User: A tyrosine at the end of a helix stands out in this site on uridylate kinase from a Euryarchaeota archaeon. How does the starting nanobody meet it?

Target: MQDTIVIALGGSLLSSDESDKIDLWKIDFVNLIGSVLDSGMKIFIVVGGGKLARINISKAKKEGVDDEFKLDLIGIDATRENAREIIELFQNVQNLNKNVPQSIEEVSKSFENYDLTIMGGTVPGHTTDTVAIKLAKEIKSKLVVIATNVSHVYTGDPRKDRNATPIEKLSLKELGELSGVGKSIQPGSSFAVDPIGVSLAMDNNLPLVILNGHDVENLRKAIYGEPFKGTIVYGDD

Starting nanobody: QVQLVESGGGLVQAEGSLRLSCLVSGDFFDLFAKGWYRQAPGKQREFVARIYRIGKTEYADSVRGRFTISKDNSKKTLYLQMGSLQPEDTAVYYCRLNPYDSYWGQGTQVTVSS

Computed backbone of the complex, before any changes:
Amino acid sequence: MQDTIVIALGGSLLSSDESDKIDLWKIDFVNLIGSVLDSGMKIFIVVGGGKLARINISKAKKEGVDDEFKLDLIGIDATRENAREIIELFQNVQNLNKNVPQSIEEVSKSFENYDLTIMGGTVPGHTTDTVAIKLAKEIKSKLVVIATNVSHVYTGDPRKDRNATPIEKLSLKELGELSGVGKSIQPGSSFAVDPIGVSLAMDNNLPLVILNGHDVENLRKAIYGEPFKGTIVYGDD
Amino acid sequence: QVQLVESGGGLVQAEGSLRLSCLVSGDFFDLFAKGWYRQAPGKQREFVARIYRIGKTEYADSVRGRFTISKDNSKKTLYLQMGSLQPEDTAVYYCRLNPYDSYWGQGTQVTVSS
Repeated sequence: MQDTIVIALGGSLLSSDESDKIDLWKIDFVNLIGSVLDSGMKIFIVVGGGKLARINISKAKKEGVDDEFKLDLIGIDATRENAREIIELFQNVQNLNKNVPQSIEEVSKSFENYDLTIMGGTVPGHTTDTVAIKLAKEIKSKLVVIATNVSHVYTGDPRKDRNATPIEKLSLKELGELSGVGKSIQPGSSFAVDPIGVSLAMDNNLPLVILNGHDVENLRKAIYGEPFKGTIVYGDD
Repeated sequence: QVQLVESGGGLVQAEGSLRLSCLVSGDFFDLFAKGWYRQAPGKQREFVARIYRIGKTEYADSVRGRFTISKDNSKKTLYLQMGSLQPEDTAVYYCRLNPYDSYWGQGTQVTVSS
């Protein structure tokens, strides 16, 4: 079976006040993905909504939409629009899926046909990270790379706790305890991966890599299995 | 805890061949770049070859074209096929996983006689 990698690409990476930086980032990212495809891997990218999702949801609220389900669907549509823009960067890739799958089932059914698949959200209530982890479970990928705007998992919320420190490595069990999977910590907020995604990774003993994706060389190191700036979450034996 | 066990060393004549193996216990084999290093008597440990998680390889100039690194993920085993061996290849060969915490094997002796 051909080796696979799943990348959760945070939507925050797709927008910048400095347009020159986002153009350079795109070039570097395309070159990196190309090098990984050349090694014979299948690549799956799950793209977040970021600024586009926030803008579209804010606009819908101003126009009178207040149904949470409808607002979540608007956010999902933004993730899919971002995914289409990422697909456009790879039009020279022979086995590119030119469509944006809308479910993990769609990806599983077309698994053998493509080497590069790029998608957005699936159902309300699932973050980019959760979708990526669910996909990795389904296709039996051995790692999920979470490329976002934070560099590490921290011991607490660094915006609220000046004593919070970055963690370079921890087990899935430790991540679950830290993120409040189970009972004891308020959900959401301060952690790089939402509790639904963490619980799913724990249940499947699926390792995670978490890093700031603005530094494409750092992303390359993580994908290549070199030491990188970020957090590795290893499976329990 | 990760353990690395090298094997396949021995005495061989110049121009001969050996195949080294490194069996990795634990689940870290699939996550990290891994490679071979060697240390001749009285010398510093030096890089020999590396294979990245994605399958790309890198070699020291002194062994390029003569040595081939490979891996078998199902057996959790790293290999070094050594050909055209010369006396200067005589060393203890170590395998290494390259995570944040370095993991080294105990080494296997390769001796190349003239």

Reply: The nanobody's CDR2 loop surrounds that residue, target Tyr224, with Tyr52, Arg53, Ile54 and Lys56. CDR1 lies against target Pro207, Ile232 and Tyr234, and CDR3 also reaches Ile232. Numbering runs sequentially along each chain, without an antibody scheme. Every structure and binding effect here is computed rather than measured.

User: With that as the template, what happens if binder Tyr52 goes to Leu and Tyr100 to Phe?

Reply: Predicted affinity is far lower. In the template, Tyr52 rests against target Tyr224 and Glu226, and Tyr100 against Ile232. The variant has no reliable placement, and neither substitution can be blamed alone.

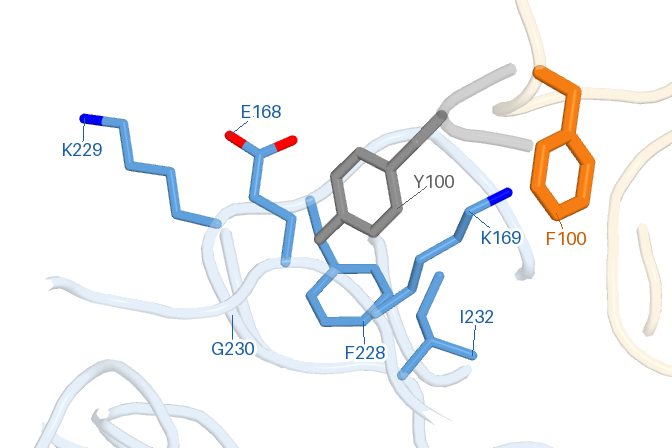
Binder Tyr100 to Phe is shown near target Phe228 and Ile232, with the old side chain gray, the new one orange and target residues blue. In every panel, a dashed line is a polar contact in that particular model; the text follows the consensus of the predictions, so the two can differ.

User: What about Tyr100 to Phe with Asn98 to Ser?

Reply: This CDR3 pair is expected to reduce affinity. Phe100 keeps target Ile232 and adds Phe228, while position 98 still only grazes the target loop around Pro227. These contacts do not explain the loss.

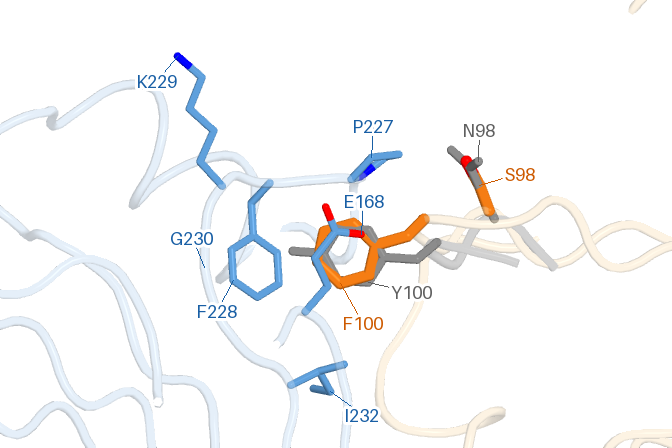
Tyr100 to Phe and Asn98 to Ser appear beside target Pro227, Phe228 and Ile232.

User: And Leu31 to Phe, in CDR1?

Reply: The variant is less likely to bind, by the model. Leucine touches target Pro207, whereas the ring also reaches Leu143, Val209, Ile232 and Tyr234. The patch is hydrophobic, but the extra bulk may fit it awkwardly.

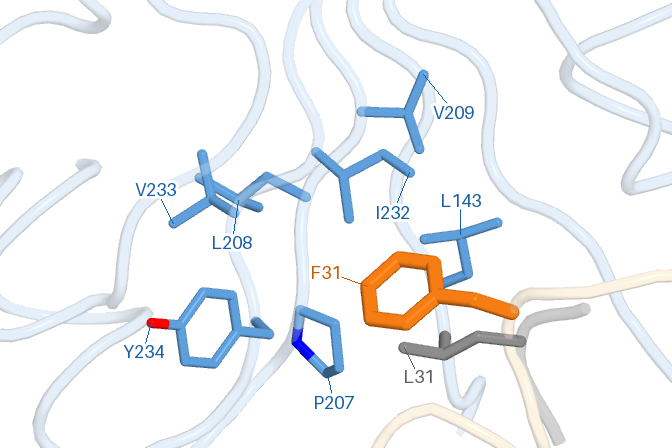
Leu31 to Phe is drawn with target Leu143, Pro207, Val209, Ile232 and Tyr234.

User: How do Asp27 to Tyr and Asp101 to Glu fare?

Reply: Predicted affinity is essentially unchanged, so the template stays. Tyr27 removes a negative charge near target Asp237 and lies along the tail from Gly235 to Asp237, with no net benefit for the pair. Neither acid at binder position 101 makes a lasting contact.

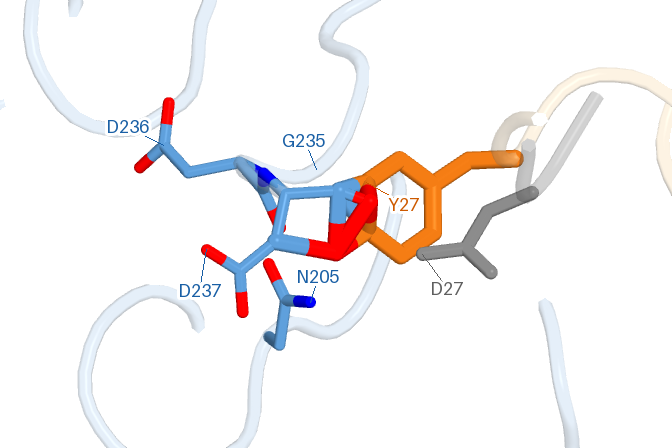
Asp27 to Tyr is shown by target Gly235, Asp236 and Asp237.

User: What of Arg53 to Tyr with Asn98 to Lys?

Reply: They are expected to reduce affinity sharply. Arg53 lies against target Leu143 and hydrogen-bonds to the backbone of Ile223 and Tyr224, while Asn98 is peripheral. Losing arginine is the likelier cause, though the paired variant cannot be placed with confidence.

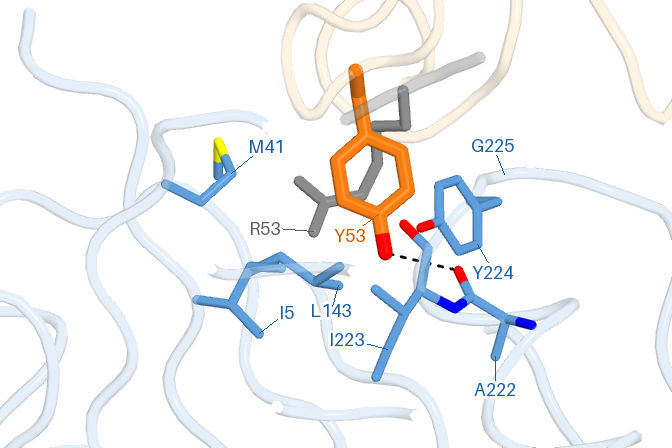
Arg53 to Tyr appears among target Leu143, Ile223 and Tyr224.

User: And Tyr52 to Ile alone?

Reply: Binding is far less likely, by the model, and no dependable bound structure emerges. A branched aliphatic side chain apparently cannot replace the flat ring against target Tyr224 and Glu226.

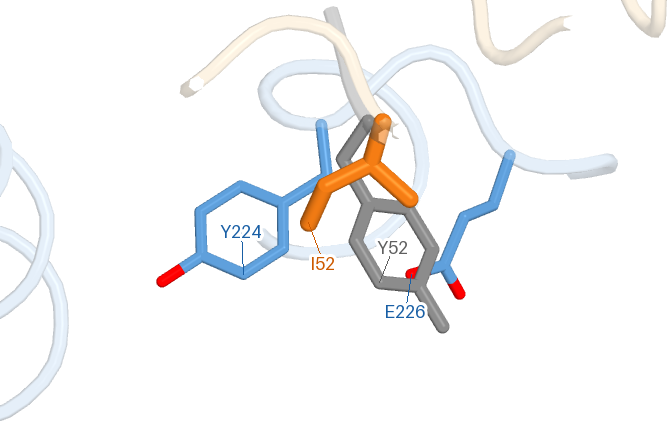
Tyr52 to Ile is drawn beside target Tyr224 and Glu226.

User: What does Tyr100 to Glu do?

Reply: It is expected to enhance affinity, and this variant becomes the template. The contacts do not show why: the binder gives up packing against target Ile232 and puts a negative charge near target Glu168.

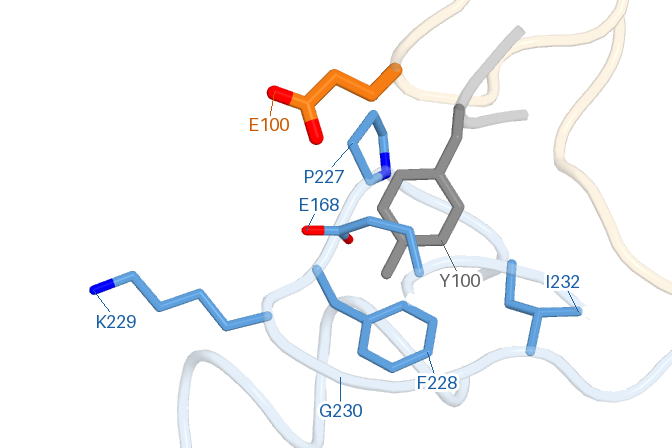
Tyr100 to Glu is shown with target Glu168, Phe228 and Ile232.

User: On that template, how does Tyr52 to His fare?

Reply: Predicted affinity is lower. Histidine still meets target Tyr224 and Glu226 and adds a hydrogen bond to the latter, but binder Lys56 loses its packing against target Ser39. The smaller ring may support CDR2 less well.

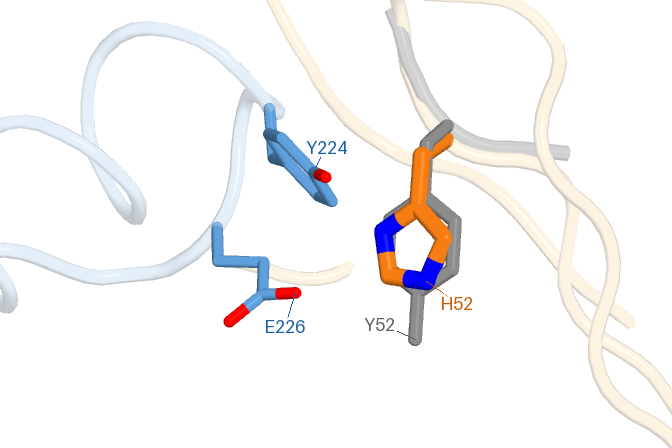
Tyr52 to His appears next to target Tyr224 and Glu226.

User: What about Asp30 to Gln with Tyr52 to Glu?

Reply: The model makes this variant much less likely to bind. Gln30 sits more firmly against target Lys142, but Glu52, while still touching target Tyr224, brings its charge close to Glu226. Repulsion and the missing ring plausibly contribute, although neither substitution is isolated.

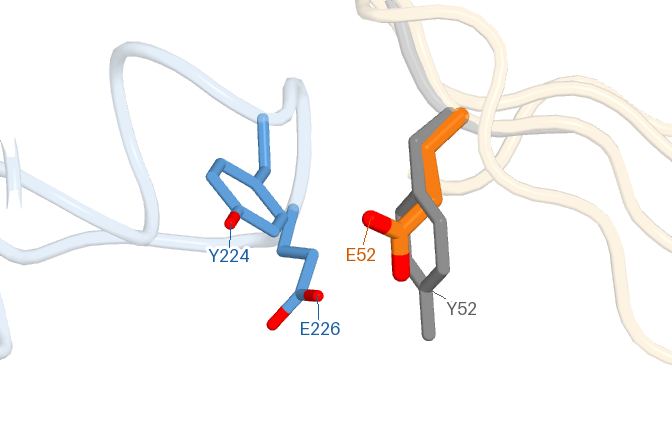
Tyr52 to Glu is drawn with target Tyr224 and Glu226.

User: And Asp30 to Arg with Ala33 to Lys?

Reply: Predicted affinity is much lower. Arg30 hydrogen-bonds to the backbone of target Lys142, and Lys33 keeps the backbone bond to target Gly225 while adding a salt bridge to Glu226. Such favorable-looking contacts leave the drop unexplained.

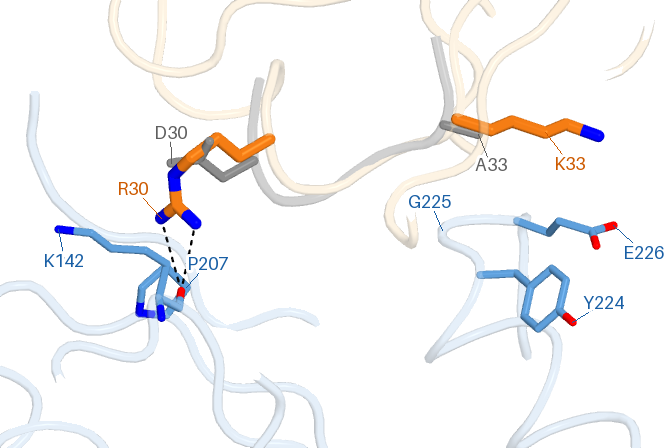
Ala33 to Lys and Asp30 to Arg are shown near target Lys142, Gly225 and Glu226.

User: What follows from Phe32 to Tyr and Pro99 to Ser?

Reply: Binding is more likely, by the model, and both join the template. Position 32 still rests on target Ile232, and position 99 still skims Pro227. Elsewhere, binder Arg53 gains a hydrogen bond to the backbone of target Ala222 and contact with Gly225, and binder Leu31 reaches Ile232. The pair may act by settling neighboring residues.

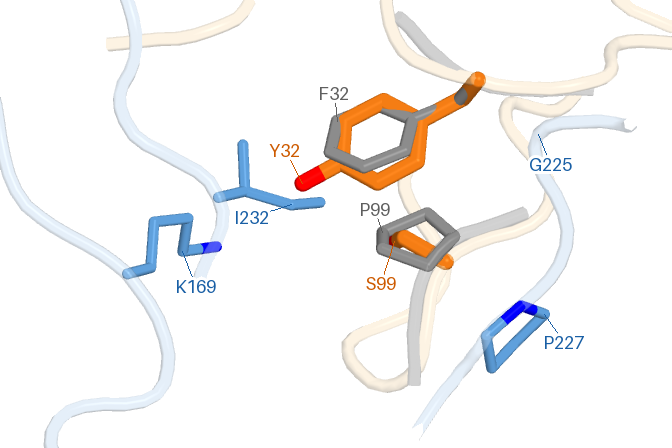
Phe32 to Tyr and Pro99 to Ser appear with target Pro227 and Ile232.

User: How about Arg53 to Trp with Asn98 to Val?

Reply: This is expected to reduce affinity greatly, and the variant's position on the target is uncertain. Asn98 makes only glancing contact, whereas tryptophan probably cannot reproduce arginine's hydrogen bonds to the backbone of target Ala222 and Ile223. A contribution from Val98 remains possible.

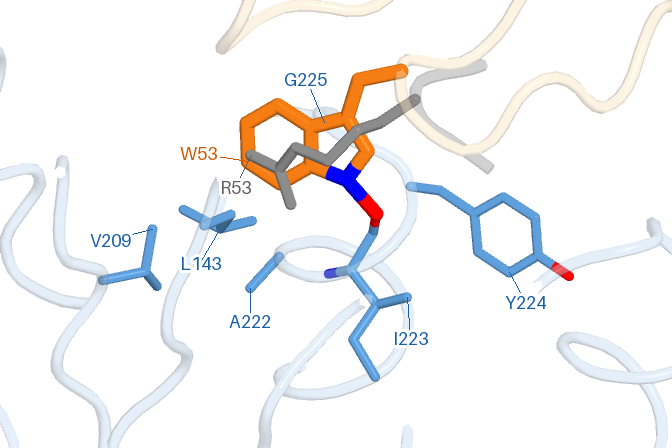
Arg53 to Trp is drawn among target Leu143, Ala222, Ile223 and Tyr224.

User: And Gly26 to Ser with Ile54 to Leu?

Reply: Modelled affinity is far lower, with no trustworthy bound arrangement. Gly26 has no stable contact in the template, but Ile54 nestles among target Val36, Ser39, Met41, Ile223 and Tyr224. That pocket may need isoleucine's shape, or CDR1 may need glycine's flexibility.

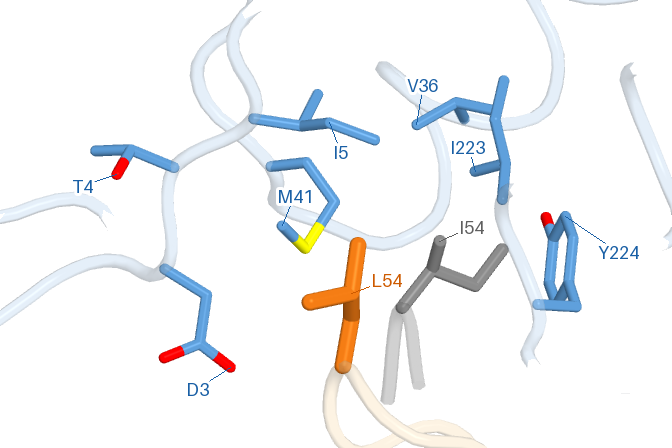
Ile54 to Leu is shown amid target Val36, Met41, Ile223 and Tyr224.

User: What do Asp27 to Ser and Phe28 to Leu do?

Reply: Expected affinity stays about level, and the template is kept. Ser27 preserves aspartate's hydrogen bond to the backbone of target Gly235, and its own backbone bonds to Asp237. Leu28 only brushes target Tyr234, where phenylalanine packs, so gains and losses may cancel.

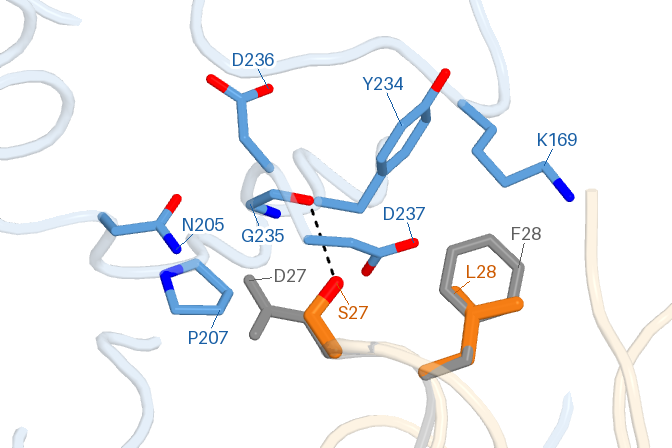
Asp27 to Ser and Phe28 to Leu appear by target Tyr234, Gly235 and Asp237.

User: What about Asp27 to Pro with Asp30 to Tyr?

Reply: Predicted affinity is higher, and both enter the template. Pro27 trades contacts with target Pro207 and Gly235 for packing against Tyr234. Tyr30 keeps target Lys142 and adds packing and a hydrogen bond with Asp3. Binder Gly26 and Lys76 now engage target Asp237, though binder Lys71 loses its salt bridge to Asp3. Removing acids near the target's acidic chain ends may help.

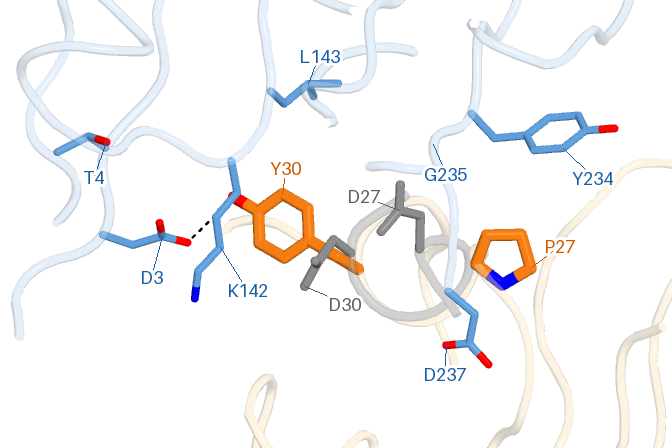
Asp27 to Pro and Asp30 to Tyr are drawn with target Asp3, Lys142, Tyr234 and Asp237.

User: And Pro27 to Val with Asn98 to Ser?

Reply: The variant is less likely to bind, by the model. Val27 extends contact from target Tyr234 through Asp237, but the hydrogen bonds from binder Gly26 to Asp237 and Tyr30 to Asp3 disappear. Proline may hold CDR1 in shape, although Ser98, with the same faint contacts as asparagine, could also matter.

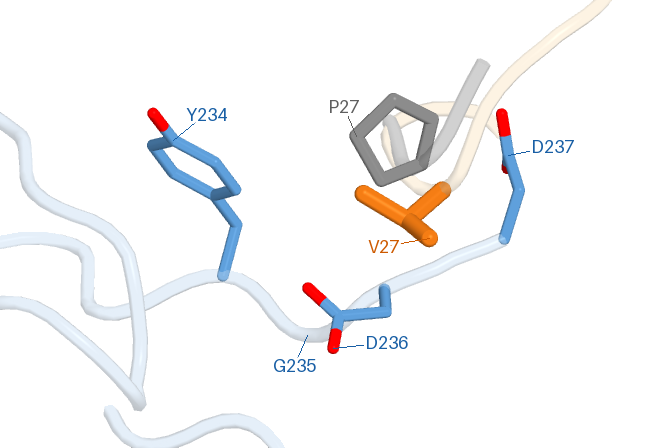
Pro27 to Val is shown along target Tyr234, Gly235, Asp236 and Asp237.

User: Which design is best overall?

Reply: It carries Asp27 to Pro, Asp30 to Tyr, Phe32 to Tyr, Pro99 to Ser and Tyr100 to Glu. Its predicted affinity is far higher than the starting nanobody's, and its interface is confidently modelled.

Final nanobody: QVQLVESGGGLVQAEGSLRLSCLVSGPFFYLYAKGWYRQAPGKQREFVARIYRIGKTEYADSVRGRFTISKDNSKKTLYLQMGSLQPEDTAVYYCRLNSEDSYWGQGTQVTVSS

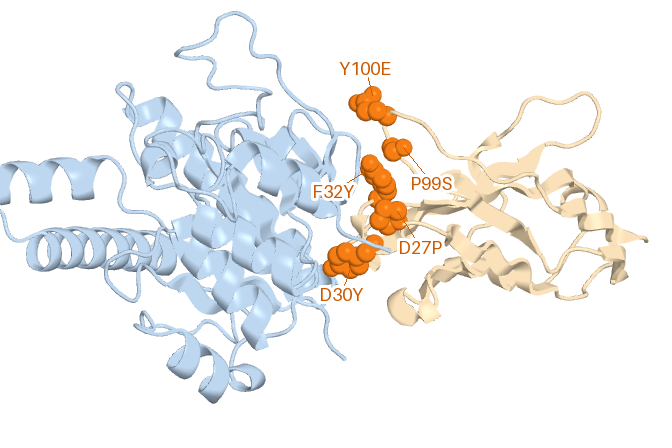
The whole final complex shows the target in pale blue and the binder in pale orange, with side chains that differ from the start as orange spheres.

User: What does this target want from a binder?

Reply: The predictions favor an intact CDR2 around target Tyr224: tyrosine at 52, probably arginine at 53 to bond with the backbone at the helix end, and probably isoleucine at 54 in the largely hydrophobic pocket. Of these, only position 52 is varied alone.

In CDR1 they favor Leu31 over a bulkier ring and, on evidence from pairs, rigid Pro27 against target Tyr234, Tyr30 by Asp3 and Lys142, and Tyr32 on Ile232. In CDR3 they prefer glutamate to tyrosine at 100, for unclear reasons.

They argue against aliphatic or smaller residues at binder position 52, aromatics at 53, and long basic side chains at 30 and 33 together. Added contacts alone are a poor guide, since several variants gain them while predicted affinity falls.